The target is a cupin domain-containing protein from Bordetella, and the sequence used here may be just one domain of it. The site spans several strands and their adjoining loops, and the binder is a nanobody of 118 residues.

Target sequence: MAMHHARSGELIDLRPLGESLRETVSQALVRADHLEVMRLVLPRDQQLPSHAIDASAITIQCLEGAVMLTAQDTTQRMPAGTLVYLAPGVAHAVKALEDSTLLVTLMLARP

Starting nanobody: ELQLVESGGGLVQAGGSLTVSCAASGFTISDYSVGWSRQAPGKERELVAYISLLGIAFYEDTVKGRFTISRDNAKNTLYLQMNSLKPEDTAMYYCARLWGGDGKNAYWGQGTQVTVSG

Folding the sequences together gives this model.
């Protein structure tokens, strides 16, 4: 059986994981022709190293917890309920300040 | 010329381990989502592991905890370490450069056979 991703019209539960967070792995939620959506689980102090995606614009939404986002020579705290847009090619790095989950959406450009 | 060349397949006993490799040329693997699909006889090809554009690995449920995908950007090479192999893992394993969806528009190589005997 292939990886399970949400079908068109299927609801995805994005409520905070709470106590289950440290037992939950990051998950790909949607893989469509022009869109990819994932939930990332970052225990406190975990980092996503600096990365740039030339092929995709990206949004990062903090669902739970708080992270530090470094991009475009600026470092900003992103608490739950905030979202950032990053243009294609913008390097960014993320470090969890506390146990956090992020919703990341990629707008996939053509190959 | 875009090429994906898989290697490292073979015969292994159940419970054993095997690493398959994929040498990529014609593109830089760190610029794409890349992964491994497999196809057993009589079954549809299924994506079993991939590294997203963010560099995060995702796995099909039946291989979680047993398989590890990784890449070496300096060698432009993708790997799949397979542990605790089961007869059900027997398949042709394909390296893929992925584009959206569940692999419909993927580019992939010729594959390497992995056979797990019981």
């Amino acid at each position: 059986m292939a990886m399970h991703h949400a079908r068109s019209g299927e609801l995805i539960d994005l409520r905070p994981l709470g106590e289950s967070l440290r037992e939950t792995v990051s998950q790909a939620l949607v893989r469509a022709d022009h869109l990819e959506v994932m939930r990332l689980v970052l225990p406190r102090d975990q980092q996503l190293p600096s990365h740039a995606i030339d092929a995709s614009a990206i949004t990062i939404q903090c669902l739970e917890g708080a992270v530090m986002l470094t991009a475009q020579d600026t470092t900003q705290r992103m608490p739950a309920g905030t979202l950032v847009y990053l243009a294609p090619g913008v390097a960014h790095a993320v470090k969890a300040l506390e146990d956090s989950t992020l919703l990341v959406t990629l707008m996939l450009a053509r190959p | 010329e875009l090429q994906l060349v898989e290697s490292g397949g073979g015969l292994v006993q159940a419970g054993g381990s095997l690493t398959v490799s994929c040498a990529a040329s014609g593109f830089t693997i760190s610029d794409y989502s890349v992964g491994w699909s497999r196809q057993a006889p009589g079954k549809e090809r299924e994506l079993v592991a991939y590294i997203s554009l963010l560099g995060i690995a995702f796995y099909e449920d039946t291989v979680k905890g047993r398989f590890t995908i990784s890449r070496d950007n300096a060698k432009n090479t993708l790997y799949l370490q397979m542990n605790s192999l089961k007869p059900e893992d027997t398949a042709m394993y394909y390296c893929a450069r992925l584009w959206g969806g569940d692999g419909k528009n993927a580019y992939w190589g010729q594959g390497t056979q992995v056979t797990v005997s019981g």

Numbering runs sequentially along each chain, not by an antibody scheme. All structures and binding outcomes here are computational estimates, and none has been measured.

The target's site includes nonpolar residues such as M38, L40, I53, I58, L106 and L108, along with the charged R31, D33, E36 and R110. At the start, the nanobody's CDR2 loop meets most of the nonpolar group, CDR3 reaches target R31 and the C-terminal end, and the framework touches the target's N-terminus. Each variant is made from, and compared with, the best design so far, called the incumbent.

Q: What happens when W99G removes the tryptophan side chain from CDR3?

A: Predicted affinity is about the same, so the starting design remains the incumbent. The tryptophan lies against target L108, R110 and P111. Glycine gives that up, but its backbone hydrogen bonds to target R31, and binder K104 gains a salt bridge with target D33. These polar contacts may offset the lost packing.

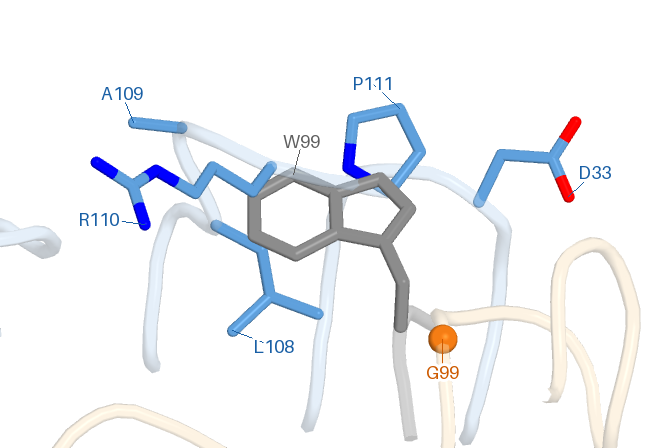
W99G is shown with the old side chain in gray, the new residue in orange, and target residues including D33, L108, R110 and P111 in blue. Dashes in these pictures mark polar contacts in a single prediction; some don't hold up in repeat predictions, and the text doesn't count them.

Q: What about Y59R in CDR2 together with G101H in CDR3?

A: The pair is expected to leave affinity essentially unchanged and is not kept. Position 59 trades a faint touch on target M3 for a backbone hydrogen bond with target M1. Binder G101 bonds to target R31 and A32, whereas histidine rests on target H5 and bonds to the R31 backbone. A few contacts also appear elsewhere, with no evident net benefit.

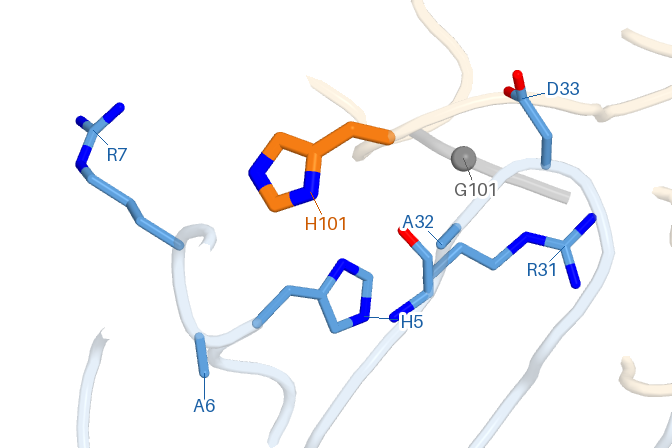
G101H is shown with target H5, R31, A32 and D33.

Q: How does F58Y, which adds a hydroxyl to a CDR2 ring, fare?

A: It is expected to reduce affinity sharply. The phenylalanine sits against target S26, Q27, A28 and M38. With tyrosine the nanobody cannot be placed reliably, so there are no new contacts to inspect. One possibility is that the hydroxyl finds neither room nor a partner.

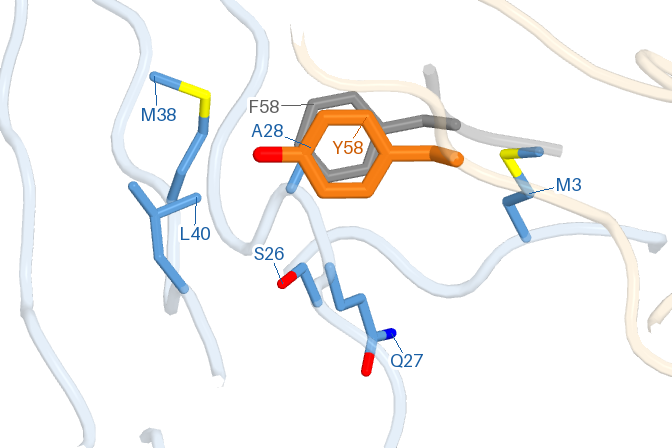
F58Y is shown with target S26, Q27, A28 and M38.

Q: What does N105Y do in CDR3?

A: This edit is expected to enhance affinity, and the variant becomes the incumbent. Asparagine only grazes target D33, and tyrosine holds no consistent target contact, so the benefit may be indirect. Elsewhere in the loop, binder R97 gains a hydrogen bond to the backbone of target P111, while binder L98 and W99 settle against target R31 and D33, respectively.

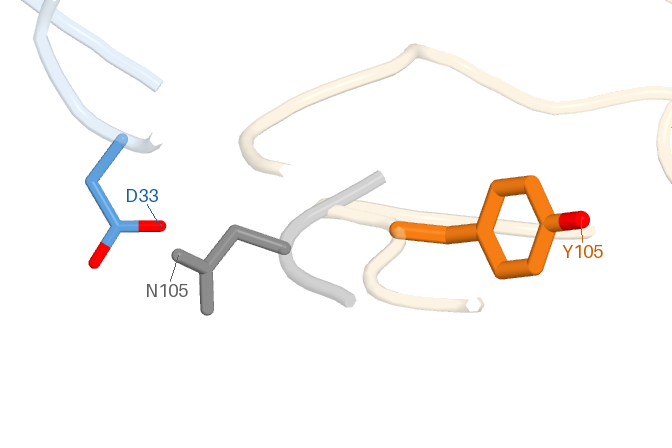
N105Y is shown with target D33.

Q: With Y105 in place, what follows from G101S in CDR3?

A: Little change in affinity is expected, and the incumbent stays. Here the glycine only brushes target R31, A32 and D33. Serine makes a backbone hydrogen bond with R31, but binder Y50 loses its bond to target E36, and the effects may cancel.

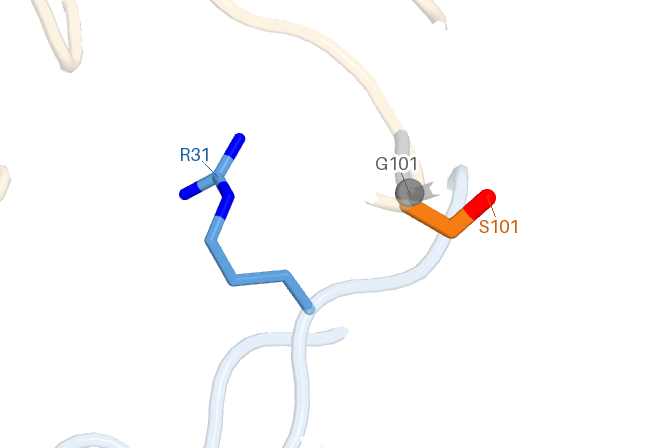
G101S is shown with target R31.

Q: What if F58M replaces the CDR2 ring with a flexible chain?

A: Methionine is expected to reduce affinity. It still reaches target S26, Q27 and M38 but misses A28, and CDR3 loses contacts with target H34, L108 and P111. Taken with the tyrosine result, this suggests that the surface suits a flat, wholly nonpolar ring.

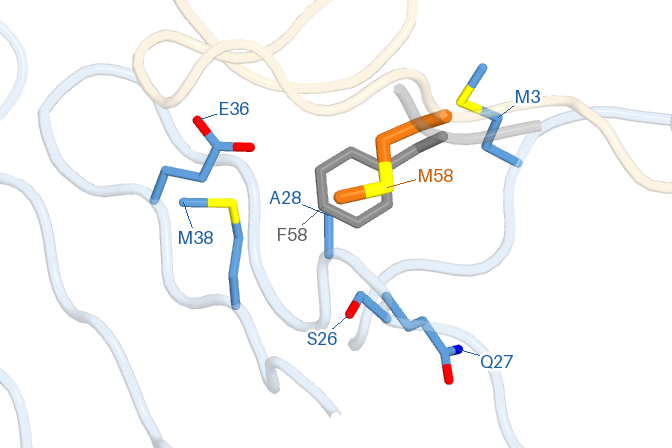
F58M is shown with target S26, Q27, A28 and M38.

Q: How does a positive charge in CDR3, through W99R, work out?

A: Reduced affinity is the prediction. In this incumbent, tryptophan spreads over target D33, H34, L108, R110 and P111, while arginine hardly reaches R31 and D33. Hydrogen bonds from binder Y50 and R97 also disappear. Unlike glycine earlier, arginine seems to surrender the packing without compensation.

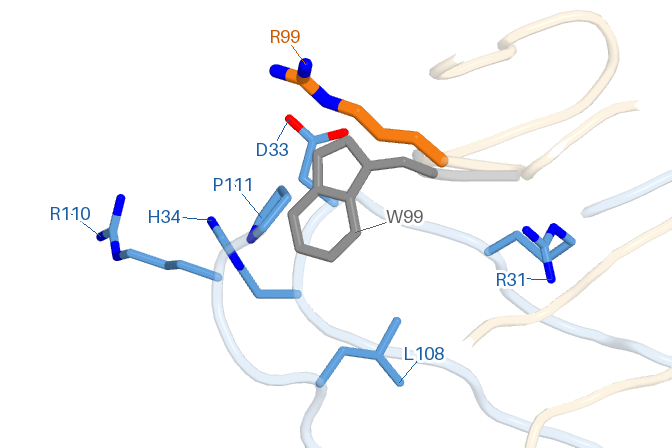
W99R is shown with target R31, D33, H34, L108, R110 and P111.

Q: What happens when S52N in CDR2 is combined with W99G?

A: Together they are expected to enhance affinity, and both join N105Y in the incumbent. Serine scarcely meets target E36 and M38, whereas the longer asparagine lies against E36 and hydrogen bonds to it. Glycine again exchanges the tryptophan's packing for a backbone bond to target R31, and binder Y105 now rests on target P111. W99G alone was neutral, but in a different background, so neither edit can take sole credit.

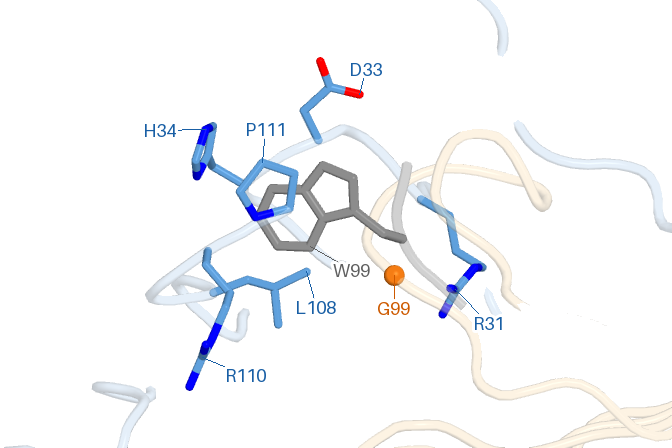
W99G is shown with target R31, D33, H34, L108, R110 and P111.

Q: What is the effect of L54G in CDR2?

A: A large reduction in affinity is expected. Leucine nestles among target M38, I53, I58 and L106, while glycine retains only the backbone hydrogen bond to target H51. Neighboring binder residues pick up some packing, but apparently too little to make up for vacating this hydrophobic patch.

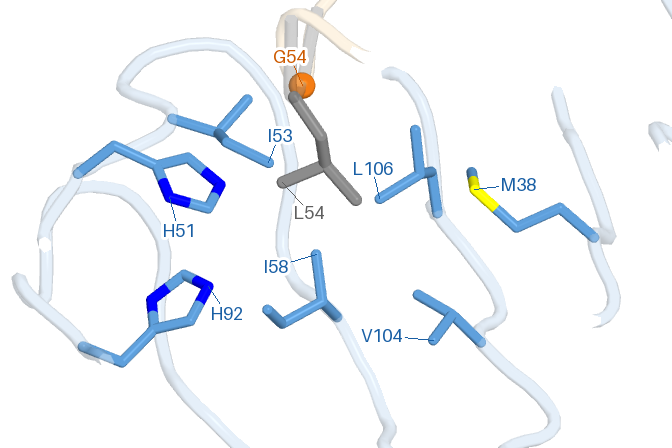
L54G is shown with target M38, H51, I53, I58 and L106.

Q: And if L54I and I56L swap two isomeric side chains in CDR2?

A: The swap is expected to reduce affinity greatly. At position 54, isoleucine keeps target I53 and L106 but loses M38, I58 and the bond to H51. At position 56, leucine keeps target L40 and adds L48 and P49. Isoleucine branches nearer the backbone and may fit the patch less well, although this variant does not separate the edits.

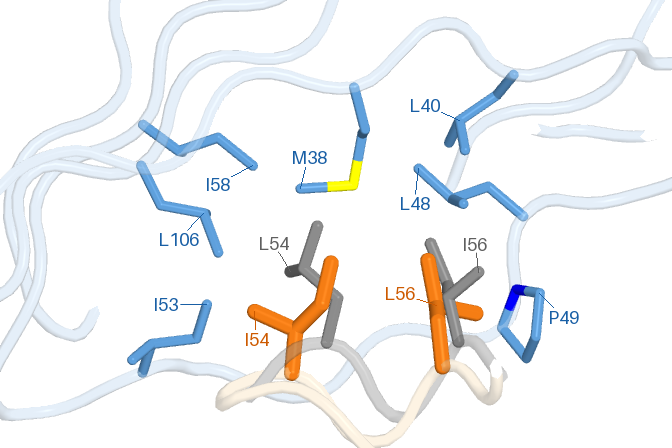
L54I and I56L are shown with target M38, L40, L48, P49, I53, I58 and L106.

Q: What comes of L98D, which puts a CDR3 carboxylate near target R31?

A: Predicted affinity falls steeply. Leucine makes only glancing contact with R31, and aspartate does form a salt bridge with it. However, hydrogen bonds vanish between binder G99 and target R31, binder Y50 and target E36, and binder E46 and target M1. The new ion pair may cost more in disrupted bonds and shed water than it returns.

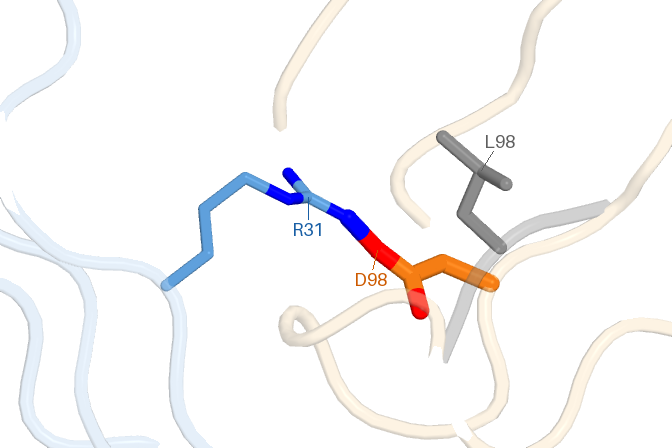
L98D is shown with target R31.

Q: What does S33R do in CDR1?

A: It is expected to enhance affinity and is carried into the incumbent. Serine is barely within reach of target R31 and E36. Arginine forms a salt bridge with E36, hydrogen bonds to the backbone of target A32 and D33, and lies along target R31 and L108. Its length and charged tip seem to suit this group of oxygen atoms, outweighing the loss of contacts such as the salt bridge from binder K104 to target D33.

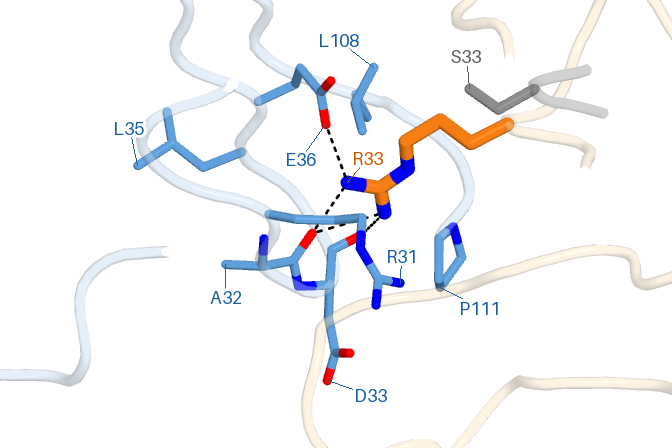
S33R is shown with target R31, A32, D33, E36 and L108.

Q: How does this incumbent respond to K104Y in CDR3?

A: The edit is expected to reduce affinity substantially. Lysine only skims target D33, and tyrosine only skims target R31, so their own contacts do not explain the result. Binder G100 loses its bond to R31 and binder Y105 leaves D33, which may reflect a change in loop shape.

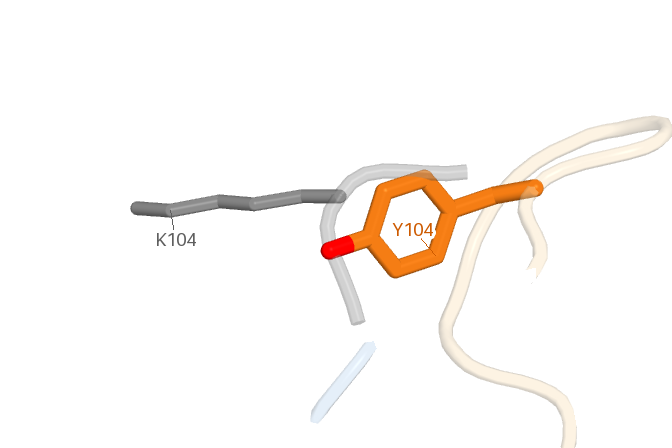
K104Y is shown with the old binder laid onto the new pose and no target residue near enough to draw.

Q: What about its neighbor, with Y105V?

A: Here too, much lower affinity is expected. By now the tyrosine lies against target D33 and P111, while valine keeps no lasting contact with the target. It is probably too short to replace the ring, and it may also support the loop differently.

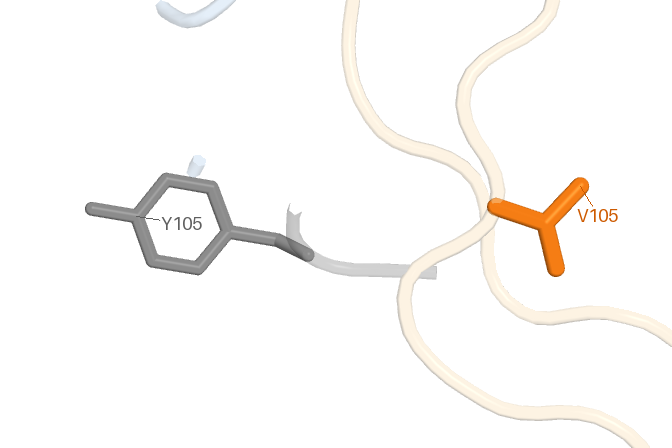
Y105V is shown with the old binder laid onto the new pose and no target residue near enough to draw.

Q: What if R33Y puts an aromatic ring at this CDR1 position?

A: Tyrosine is expected to reduce affinity markedly. It touches target E36 and L108 and hydrogen bonds to E36, but the salt bridge and the arginine's bonds to the backbone of target A32 and D33 are gone. Bulk with a neutral hydroxyl appears to be a poor substitute for a charged group that donates several hydrogen bonds.

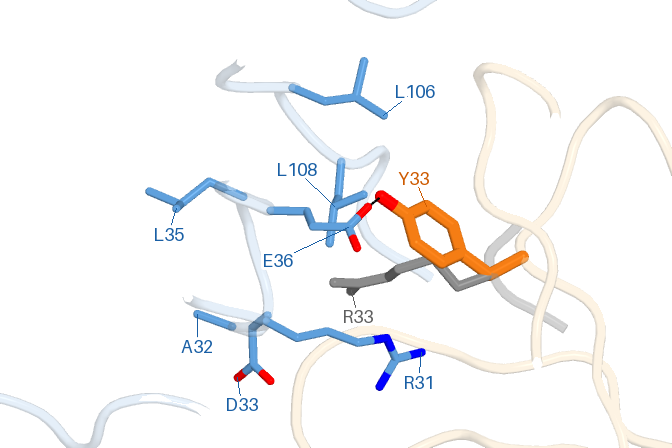
R33Y is shown with target R31, A32, D33, E36 and L108.

Q: And R33A, which leaves a methyl group there?

A: Alanine is expected to reduce affinity, though less severely than tyrosine. Only a faint touch on target R31 remains of the arginine's contacts. A small side chain may simply forfeit those interactions, whereas a rigid ring may also disturb its surroundings.

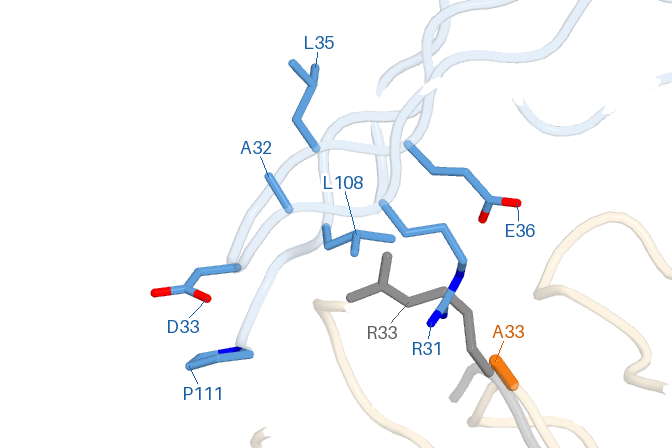
R33A is shown with target R31, A32, D33, E36 and L108.

Q: How do Y32E in CDR1 and Y59V in CDR2 fare together?

A: The combination is expected to reduce affinity. Binder Y32 rests on target R110, but glutamate finds no stable partner despite its complementary charge, and binder R33 slips off target R31. Position 59 stays marginally in touch with target M3 either way. The contacts point toward Y32E, but neither edit is tested alone.

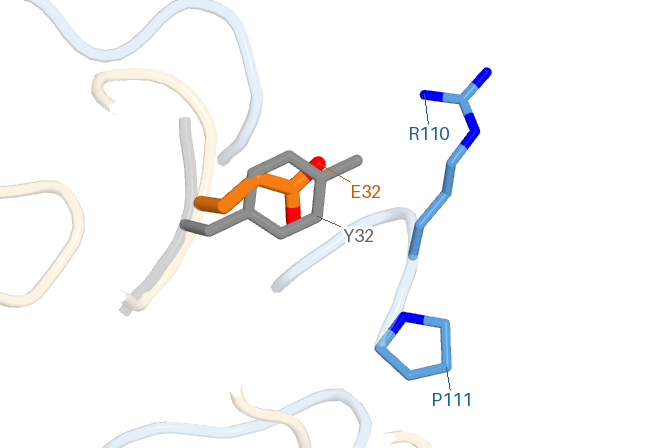
Y32E is shown with target R110 and P111.

Q: What results from pairing Y50N with L54I in CDR2?

A: Affinity is predicted to drop a long way. In the incumbent, Y50 covers target M3, R31 and E36 and hydrogen bonds to E36, while L54 contacts target M38, H51, I53, I58 and L106. The variant yields no trustworthy bound structure, so the loss cannot be traced to particular contacts or to either edit.

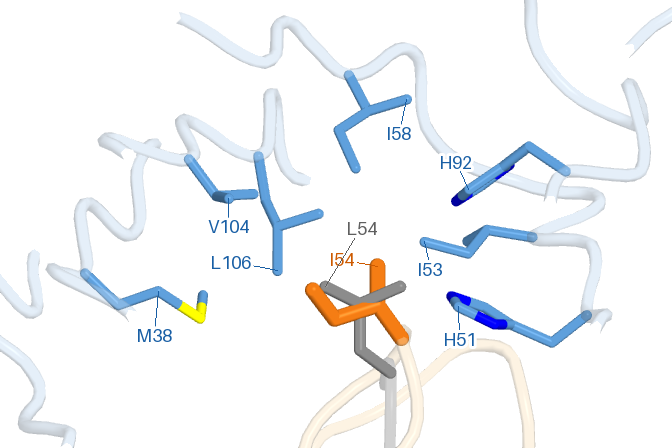
L54I is shown with target M38, H51, I53, I58 and L106.

The best design overall carries S33R, S52N, W99G and N105Y. Together these edits are expected to enhance affinity greatly over the start, and the interface is predicted with confidence.

Final nanobody: ELQLVESGGGLVQAGGSLTVSCAASGFTISDYRVGWSRQAPGKERELVAYINLLGIAFYEDTVKGRFTISRDNAKNTLYLQMNSLKPEDTAMYYCARLGGGDGKYAYWGQGTQVTVSG

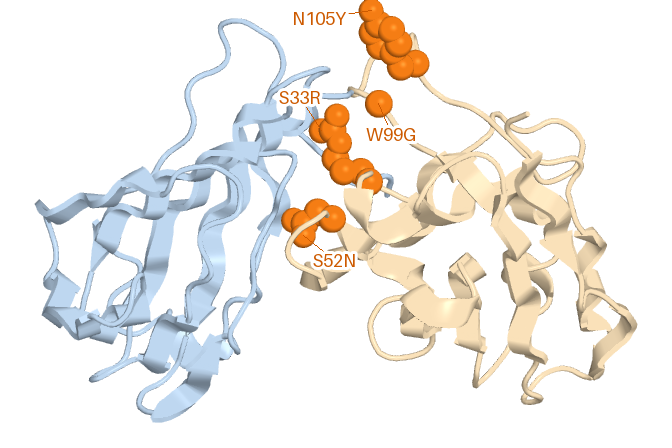
The whole final complex is shown with the target in pale blue, the binder in pale orange, and side chains that differ from the start as orange spheres.

Against this target, the predictions favor a closely fitted hydrophobic CDR2 alongside a polar network. Binder position 54 is best served by leucine among target M38, I53, I58 and L106, and position 58 by phenylalanine over target S26 to A28, with binder L53 and I56 adding nonpolar contact. Arginine at binder position 33 engages target E36 and the backbone of A32 and D33, while binder Y50 also bonds to E36. Binder Y32 and Y105 meet target R110 and P111, respectively, and the glycines at binder positions 99 to 101 offer their backbone to target R31, with G99 favored in combination with N52.

The predictions argue against stripping or reshaping the side chains at binder positions 54 and 58, replacing R33, shrinking Y105, or introducing aspartate at 98 or arginine at 99. They also favor lysine over tyrosine at binder position 104, although it hardly meets the target, and they caution against adding a salt bridge at the expense of the hydrogen bonds around target R31 and E36.